Client: Which surface of the target does this nanobody cover? The target is a co-chaperone DjlA N-terminal domain-containing protein from Lachnospiraceae.

Target sequence: MLKDDYIMRMINEMIHAVLVLLLGKDSENGEKLELPEVTEDNTFQKLIAMAGEGQINEAENMLWDLLEDNEIKYFQMALLFYDYLNDLDDDVLEQGDFSREEIADGLARVMKLYGYEDMARTFLI

Starting nanobody: QVQLQESGGGLVQAGGSLRLSCAASGSIDNIFLMDWDRQAPGKQRELVATIRGNGYTDYADSVKGRFTISRDNAKNTVYLQMNSLKPEDTAVYYCNALASANGNPPRDYWGQGTQVTVSS

Modelled complex:
């Protein structure tokens, strides 16, 4: 079993579980939850565009500047950002000087910031 | 990078009080949160109290009403006021910060720990 495949599944499962808790929705069967207030946000679209073009570290830094306000909207944005990175091909990540371990680490730190450290420890260790 | 220095530990009688301090220094861009954790002999490290950049605080159930976390933003220092201490509070207390430095994404930084011993 490839280590990266395991990490990718754990990241996907944890993000989905947390989004279900935050939204109070009961759609748990692997379906992507819709968050139009986040996905249609101009700042989120810029983050995704930067990451998709290989500016992954720059996009992550920009995201973390937003998390200083500690609002639930930005937590949701961070979860969707790391979900997007998790879906990128290995070649795109490598060209952006980024790794699957860094996705897991960044996600774990966002979870810690918002009070979900125990859940992050269960899924991402 | 970021260094954390705890102080204020020591020996105290049950029912007494101590105040711990943790000073953060270095090339800090932002501190997103600071925690106090503790580890008693033979036990796992546990979160005691947290304070976020926006002032939000939270506590372990075992210390609610007895411990208070606070922060001096001008000094990048967090405090843990510990009142009504019990022998069960005996542990090494560690300061942690989730902080960004030198334009890098946030990392966890830990202090070396300070011993608190509560005697009967």
């Amino acid at each position: 079993m490839l280590k990266d495949d395991y990490i990718m599944r754990m990241i996907n499962e944890m993000i989905h579980a947390v989004l279900v808790l935050l939204l109070g929705k009961d759609s748990e069967n692997g379906e992507k939850l819709e968050l139009p207030e986040v996905t249609e946000d101009n700042t989120f679209q810029k983050l995704i565009a930067m990451a998709g073009e290989g500016q992954i570290n720059e996009a992550e830094n920009m995201l973390w500047d937003l998390l200083e306000d500690n609002e639930i909207k930005y937590f949701q944005m961070a979860l969707l950002f790391y979900d997007y990175l998790n879906d990128l091909d290995d070649d795109v990540l490598e060209q952006g000087d980024f790794s699957r371990e860094e996705i897991a680490d960044g996600l774990a730190r966002v979870m810690k910031l918002y009070g979900y450290e125990d859940m992050a420890r269960t899924f991402l260790i | 990078q970021v260094q954390l220095q705890e102080s204020g530990g020591g020996l105290v009688q049950a029912g007494g009080s101590l105040r711990l301090s943790c000073a953060a220094s270095g090339s800090i861009d932002n501190i997103f949160l600071m925690d106090w954790d503790r580890q008693a002999p033979g036990k796992q490290r546990e979160l005691v109290a947290t304070i976020r950049g926006n002032g939000y605080t939270d506590y372990a159930d075992s210390v609610k009403g007895r411990f208070t976390i606070s922060r001096d933003n001008a000094k990048n220092t967090v405090y843990l006021q510990m009142n009504s201490l019990k022998p069960e509070d005996t542990a090494v207390y560690y300061c942690n910060a989730l902080a960004s430095a030198n334009g890098n994404p946030p990392r966890d930084y830990w202090g070396q720990g300070t011993q608190v011993t509560v005697s009967s």

Consultant: It covers two helical stretches and adjoining loops. One side offers Glu60, Asn61, Trp64 and Glu68, the other Arg109, Lys112 and Leu113. Numbering is sequential along each chain, with no antibody scheme. All structures and binding outcomes here are computer predictions, not measurements.

Client: What happens with the binder's Leu33 to Phe, in CDR1?

Consultant: The modelled interaction gets much weaker. Leu33 rests against the target's Lys112 and Leu113, whereas the mutant has no reliable placement. The ring may be too bulky.

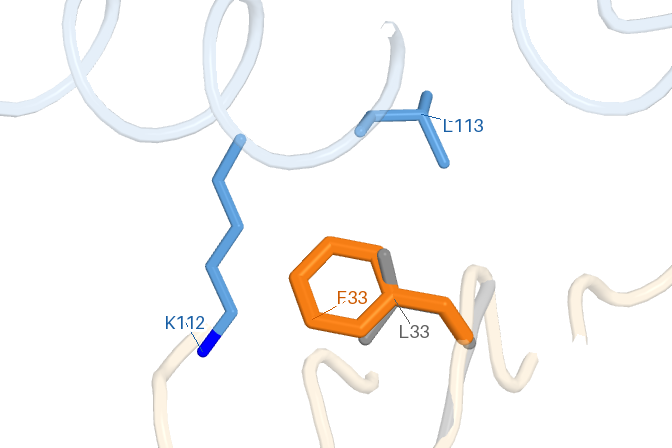
Leu33 to Phe, overlaid on the parent's pose, with the old side chain gray, the new one orange and target Lys112 and Leu113 blue. Each close-up shows one of several predicted models, with close polar atoms joined by dashes; the text goes by what most predictions agree on, which may be fewer bonds.

Client: And Leu33 to Asn, with Asn104 to Ser in CDR3?

Consultant: Again it is far weaker in the model, with no dependable pose. Asn104 only grazes the target's Asn61, so I suspect the loss of leucine's nonpolar packing, though the mutations aren't separated.

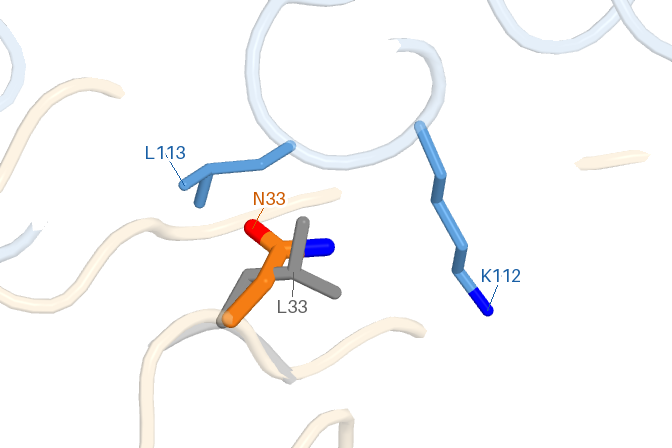
Leu33 to Asn, overlaid on the parent's pose, near target Lys112 and Leu113.

Client: What about Arg52 to Met, in CDR2?

Consultant: The predicted interaction weakens sharply, and the pose becomes uncertain. Arg52 hydrogen-bonds to the backbone of the target's Leu113, which methionine's side chain cannot do.

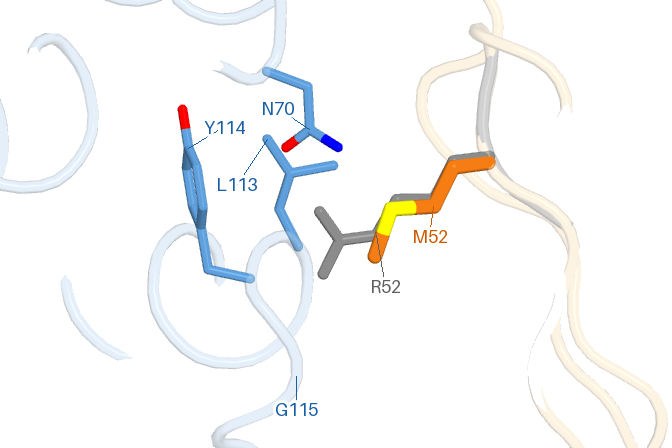
Arg52 to Met, overlaid on the parent's pose, near target Leu113, Tyr114 and Gly115.

Client: How does Pro105 to Ala, in CDR3, fare?

Consultant: The modelled interaction gets stronger, making this design the parent. Alanine keeps proline's packing on the target's Glu60 and adds a backbone hydrogen bond to Asn61. Unlike proline, it has a backbone NH to donate, which may explain the gain.

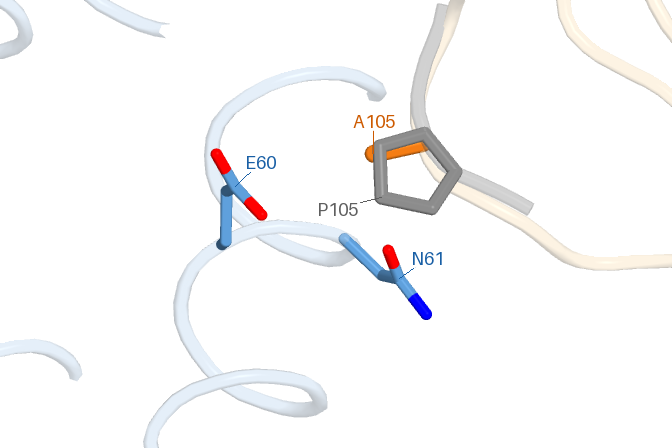
Pro105 to Ala beside target Glu60 and Asn61.

Client: Suppose Phe32, in CDR1, goes to His?

Consultant: That weakens the modelled interaction. Phe32 lies against the target's Trp64, Glu68 and Leu113. Histidine keeps Trp64 and hydrogen-bonds to Asp65 and Glu68, but leaves Leu113, while the binder's Asn30 stops packing on Glu68. The polar bonds apparently don't repay the lost packing.

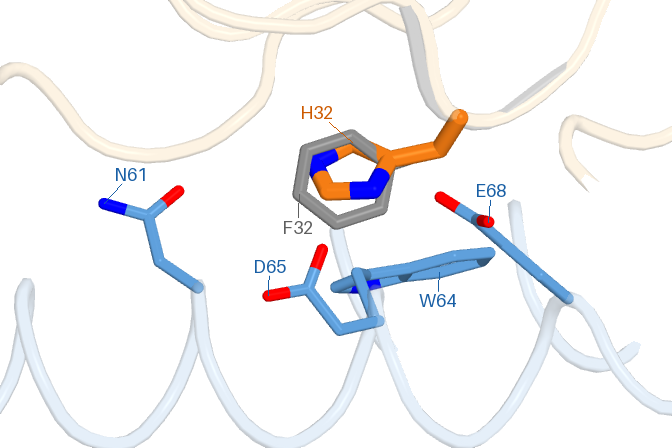
Phe32 to His, with the parent overlaid on the new pose, near target Trp64, Asp65 and Glu68.

Client: And Leu33 to Thr?

Consultant: Weaker than the parent, the model says. Threonine touches the target's Leu113 but no longer Lys112. The binder's Arg52 loses its bond to Leu113, and Leu98 leaves Trp64, although Ala105 now meets it. Threonine is probably too short to fill leucine's place.

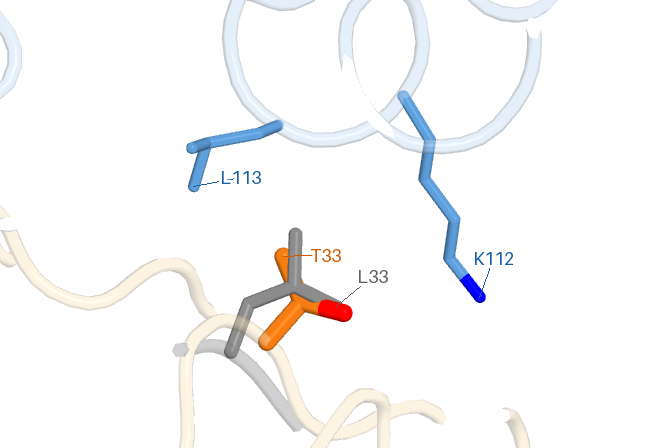
Leu33 to Thr beside target Lys112 and Leu113.

Client: What if Arg52 goes to Tyr, and Ala105 back to Pro?

Consultant: The modelled interaction gets far weaker, and no trustworthy pose emerges. The pair removes both the arginine that bonds to the target's Leu113 and the alanine that bonds to Asn61. Proline was compatible with the starting pose, so tyrosine likely shares the blame.

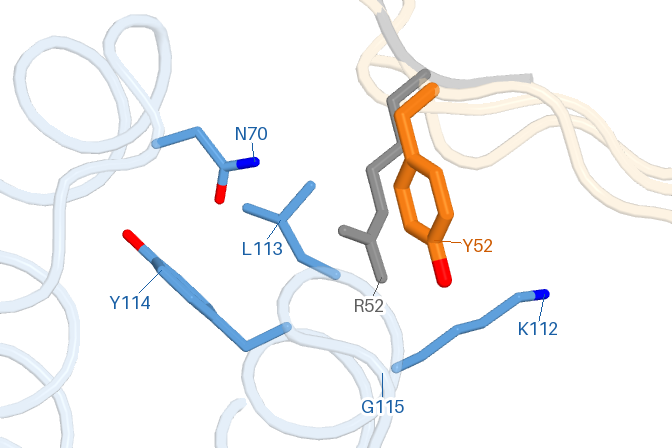
Arg52 to Tyr near target Lys112, Leu113 and Tyr114.

Client: How about Phe32 to Tyr with Asp108 to Asn, in CDR3?

Consultant: This design's predicted interaction is much weaker, its placement unresolved. In the parent, Asp108 forms salt bridges with the target's Arg109 and Lys112, which neutral asparagine cannot. Tyrosine also adds a hydroxyl to the ring beside Trp64, so this design alone can't assign the loss.

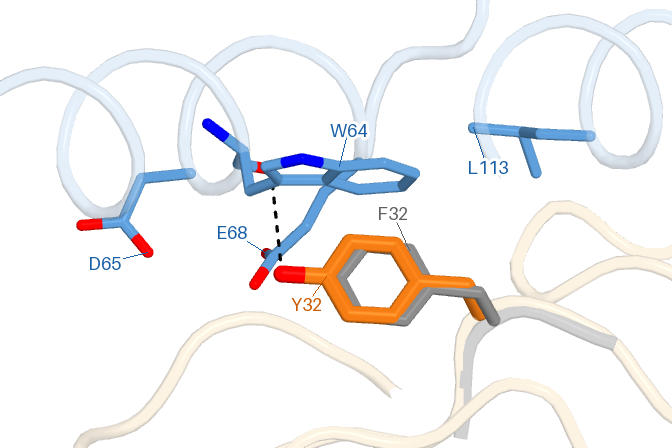
Phe32 to Tyr near target Trp64, Asp65, Glu68 and Leu113.

Client: And Leu33 to Tyr?

Consultant: The modelled interaction weakens greatly, leaving no credible pose. With rings and smaller polar residues both falling short, the spot by the target's Lys112 and Leu113 seems to need leucine's size and nonpolar character.

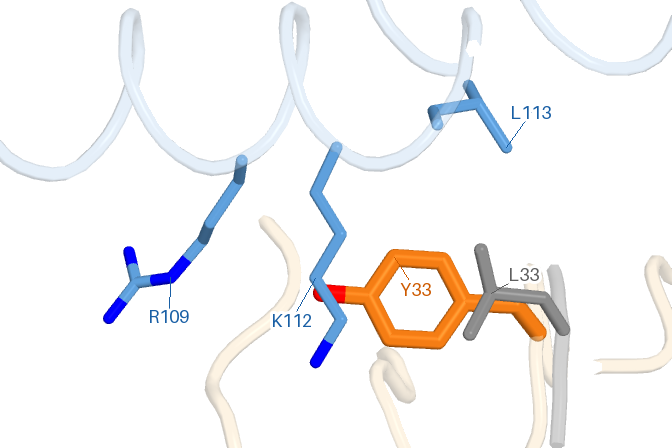
Leu33 to Tyr near target Arg109, Lys112 and Leu113.

Client: What comes of Asn30 to Arg in CDR1, with Asn54 to Gln in CDR2?

Consultant: Together they make the modelled interaction stronger, and both pass into the new parent. Asn30 hydrogen-bonds to the target's Glu68; the longer, positive arginine forms a salt bridge there and bonds to Leu67's backbone. Gln54 settles against Asn70, which Asn54 only brushes. The binder's Arg52 gains contact with Asp69 and Ala105 with Trp64, while Phe32 leaves Glu68 and Leu33 leaves Leu113. The salt bridge is a plausible cause, but neither mutation is tested alone.

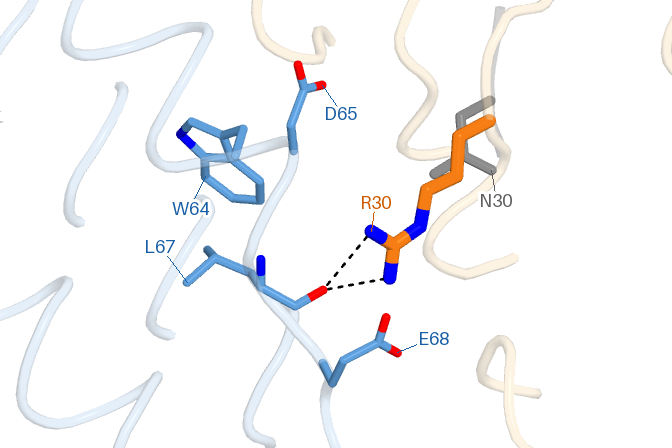
Asn30 to Arg near target Asp65, Leu67 and Glu68.

Client: What about Phe32 to Leu with Leu98 to Phe, in CDR3?

Consultant: A much weaker interaction is predicted, without a reliable pose. The pair removes the ring lying on the target's Trp64 and Leu113 and adds bulk where Leu98 meets Arg109. Either could be responsible.

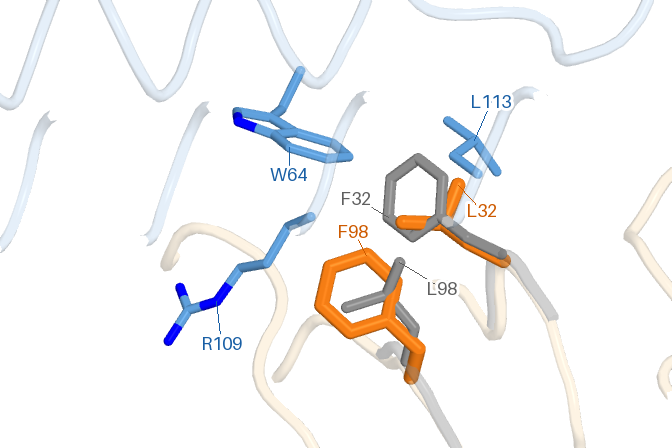
Phe32 to Leu and Leu98 to Phe near target Trp64, Arg109 and Leu113.

Client: And Pro106 to Ala, in CDR3?

Consultant: The modelled interaction strengthens, so this becomes the parent. Alanine still packs on the target's Trp64 but gives up proline's backbone hydrogen bond to Arg109. The binder's Arg52 trades its Asp69 contact for a bond to Lys112's backbone, and Leu98 reaches Leu113. The local contacts don't explain the gain; perhaps a more flexible loop seats the other residues better.

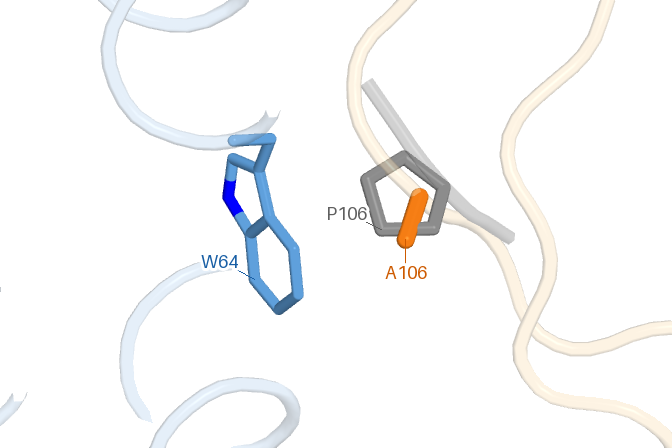
Pro106 to Ala beside target Trp64.

Client: What does Leu98 to Phe do alone?

Consultant: It makes the modelled interaction far weaker. The ring keeps the target's Arg109 but exchanges Leu113 for Trp64, and the binder shifts. Its Arg30 loses Leu67, Phe32 loses Leu113 and Leu33 loses Lys112, finding Asp65, Asn61 and Arg109 instead. The extra bulk seems to push the binder out of register.

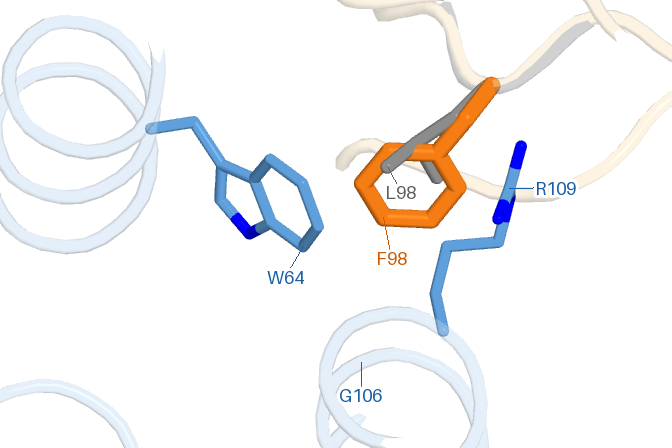
Leu98 to Phe, with the parent overlaid on the new pose, near target Trp64 and Arg109.

Client: And Phe32 to Ile?

Consultant: Much weaker in the prediction, and the placement is uncertain. Isoleucine is nonpolar too, but its branched shape probably can't span the target's Trp64 and Leu113 as a flat ring does.

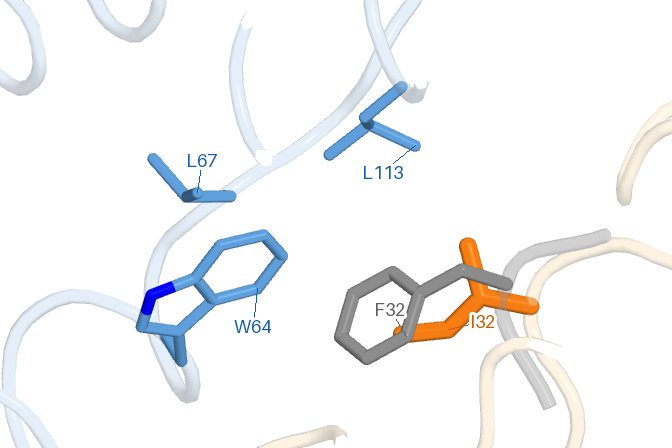
Phe32 to Ile, overlaid on the parent's pose, near target Trp64, Leu67 and Leu113.

Client: How does Ala105 to Met do?

Consultant: The modelled interaction gets considerably weaker. Methionine still packs on the target's Glu60 and Trp64, but the backbone bond to Asn61 disappears, as does the salt bridge from the binder's Asp108 to Arg109. New contacts with Leu113, Asp69 and Glu68 elsewhere don't compensate. The longer side chain may displace CDR3.

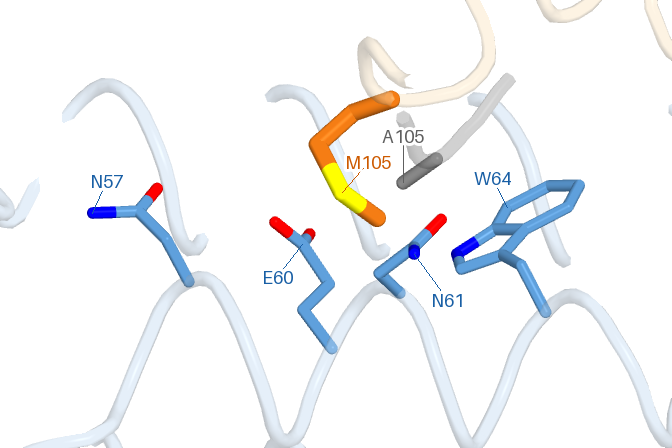
Ala105 to Met near target Glu60, Asn61 and Trp64.

Client: And Phe32 to Tyr by itself?

Consultant: The modelled interaction is essentially unchanged, and the parent stays. Tyrosine keeps the packing on the target's Trp64 and Leu113, and its new hydrogen bond to Trp64's backbone brings no clear benefit. This points to Asp108 to Asn as the problem in the earlier pair, though that parent was different.

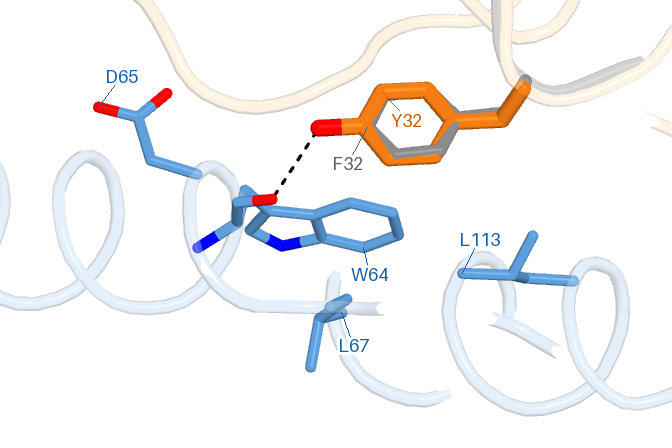
Phe32 to Tyr near target Trp64, Leu67 and Leu113.

Client: Which design comes out best overall?

Consultant: The one carrying Asn30 to Arg, Asn54 to Gln, Pro105 to Ala and Pro106 to Ala. Its modelled interaction is far stronger than the starting design's, and its interface is confidently predicted.

Final sequence: QVQLQESGGGLVQAGGSLRLSCAASGSIDRIFLMDWDRQAPGKQRELVATIRGQGYTDYADSVKGRFTISRDNAKNTVYLQMNSLKPEDTAVYYCNALASANGNAARDYWGQGTQVTVSS

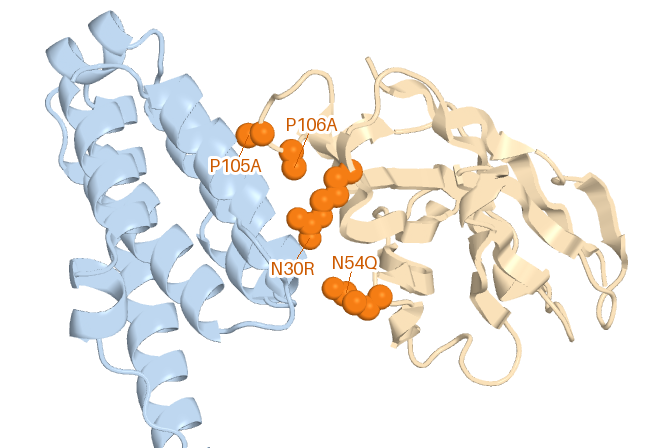
The final complex, target pale blue and binder pale orange, with side chains that differ from the start as orange spheres.

Client: So what does this target want from a binder?

Consultant: The predictions favor a nonpolar center with polar anchors around it. On the binder, that means Phe or Tyr at 32 across the target's Trp64 and Leu113, and leucines at 33 and 98 against Lys112, Arg109 and Leu113. Small alanines suit 105 and 106 beside Trp64, with the backbone at 105 bonding to Asn61.

Arg52 holds the target's backbone at Lys112 and Leu113, and Asp108 pairs with Arg109 and Lys112. The binder's Asp35 and Asn96 also engage Lys112, though neither is varied. Arg30 complements the target's Glu68, but is favored only as tested, alongside Gln54.

The predictions argue against rings at 33 or 98, small polar residues at 33, His or Ile at 32, a long side chain at 105, replacing Arg52 and, probably, neutralizing Asp108.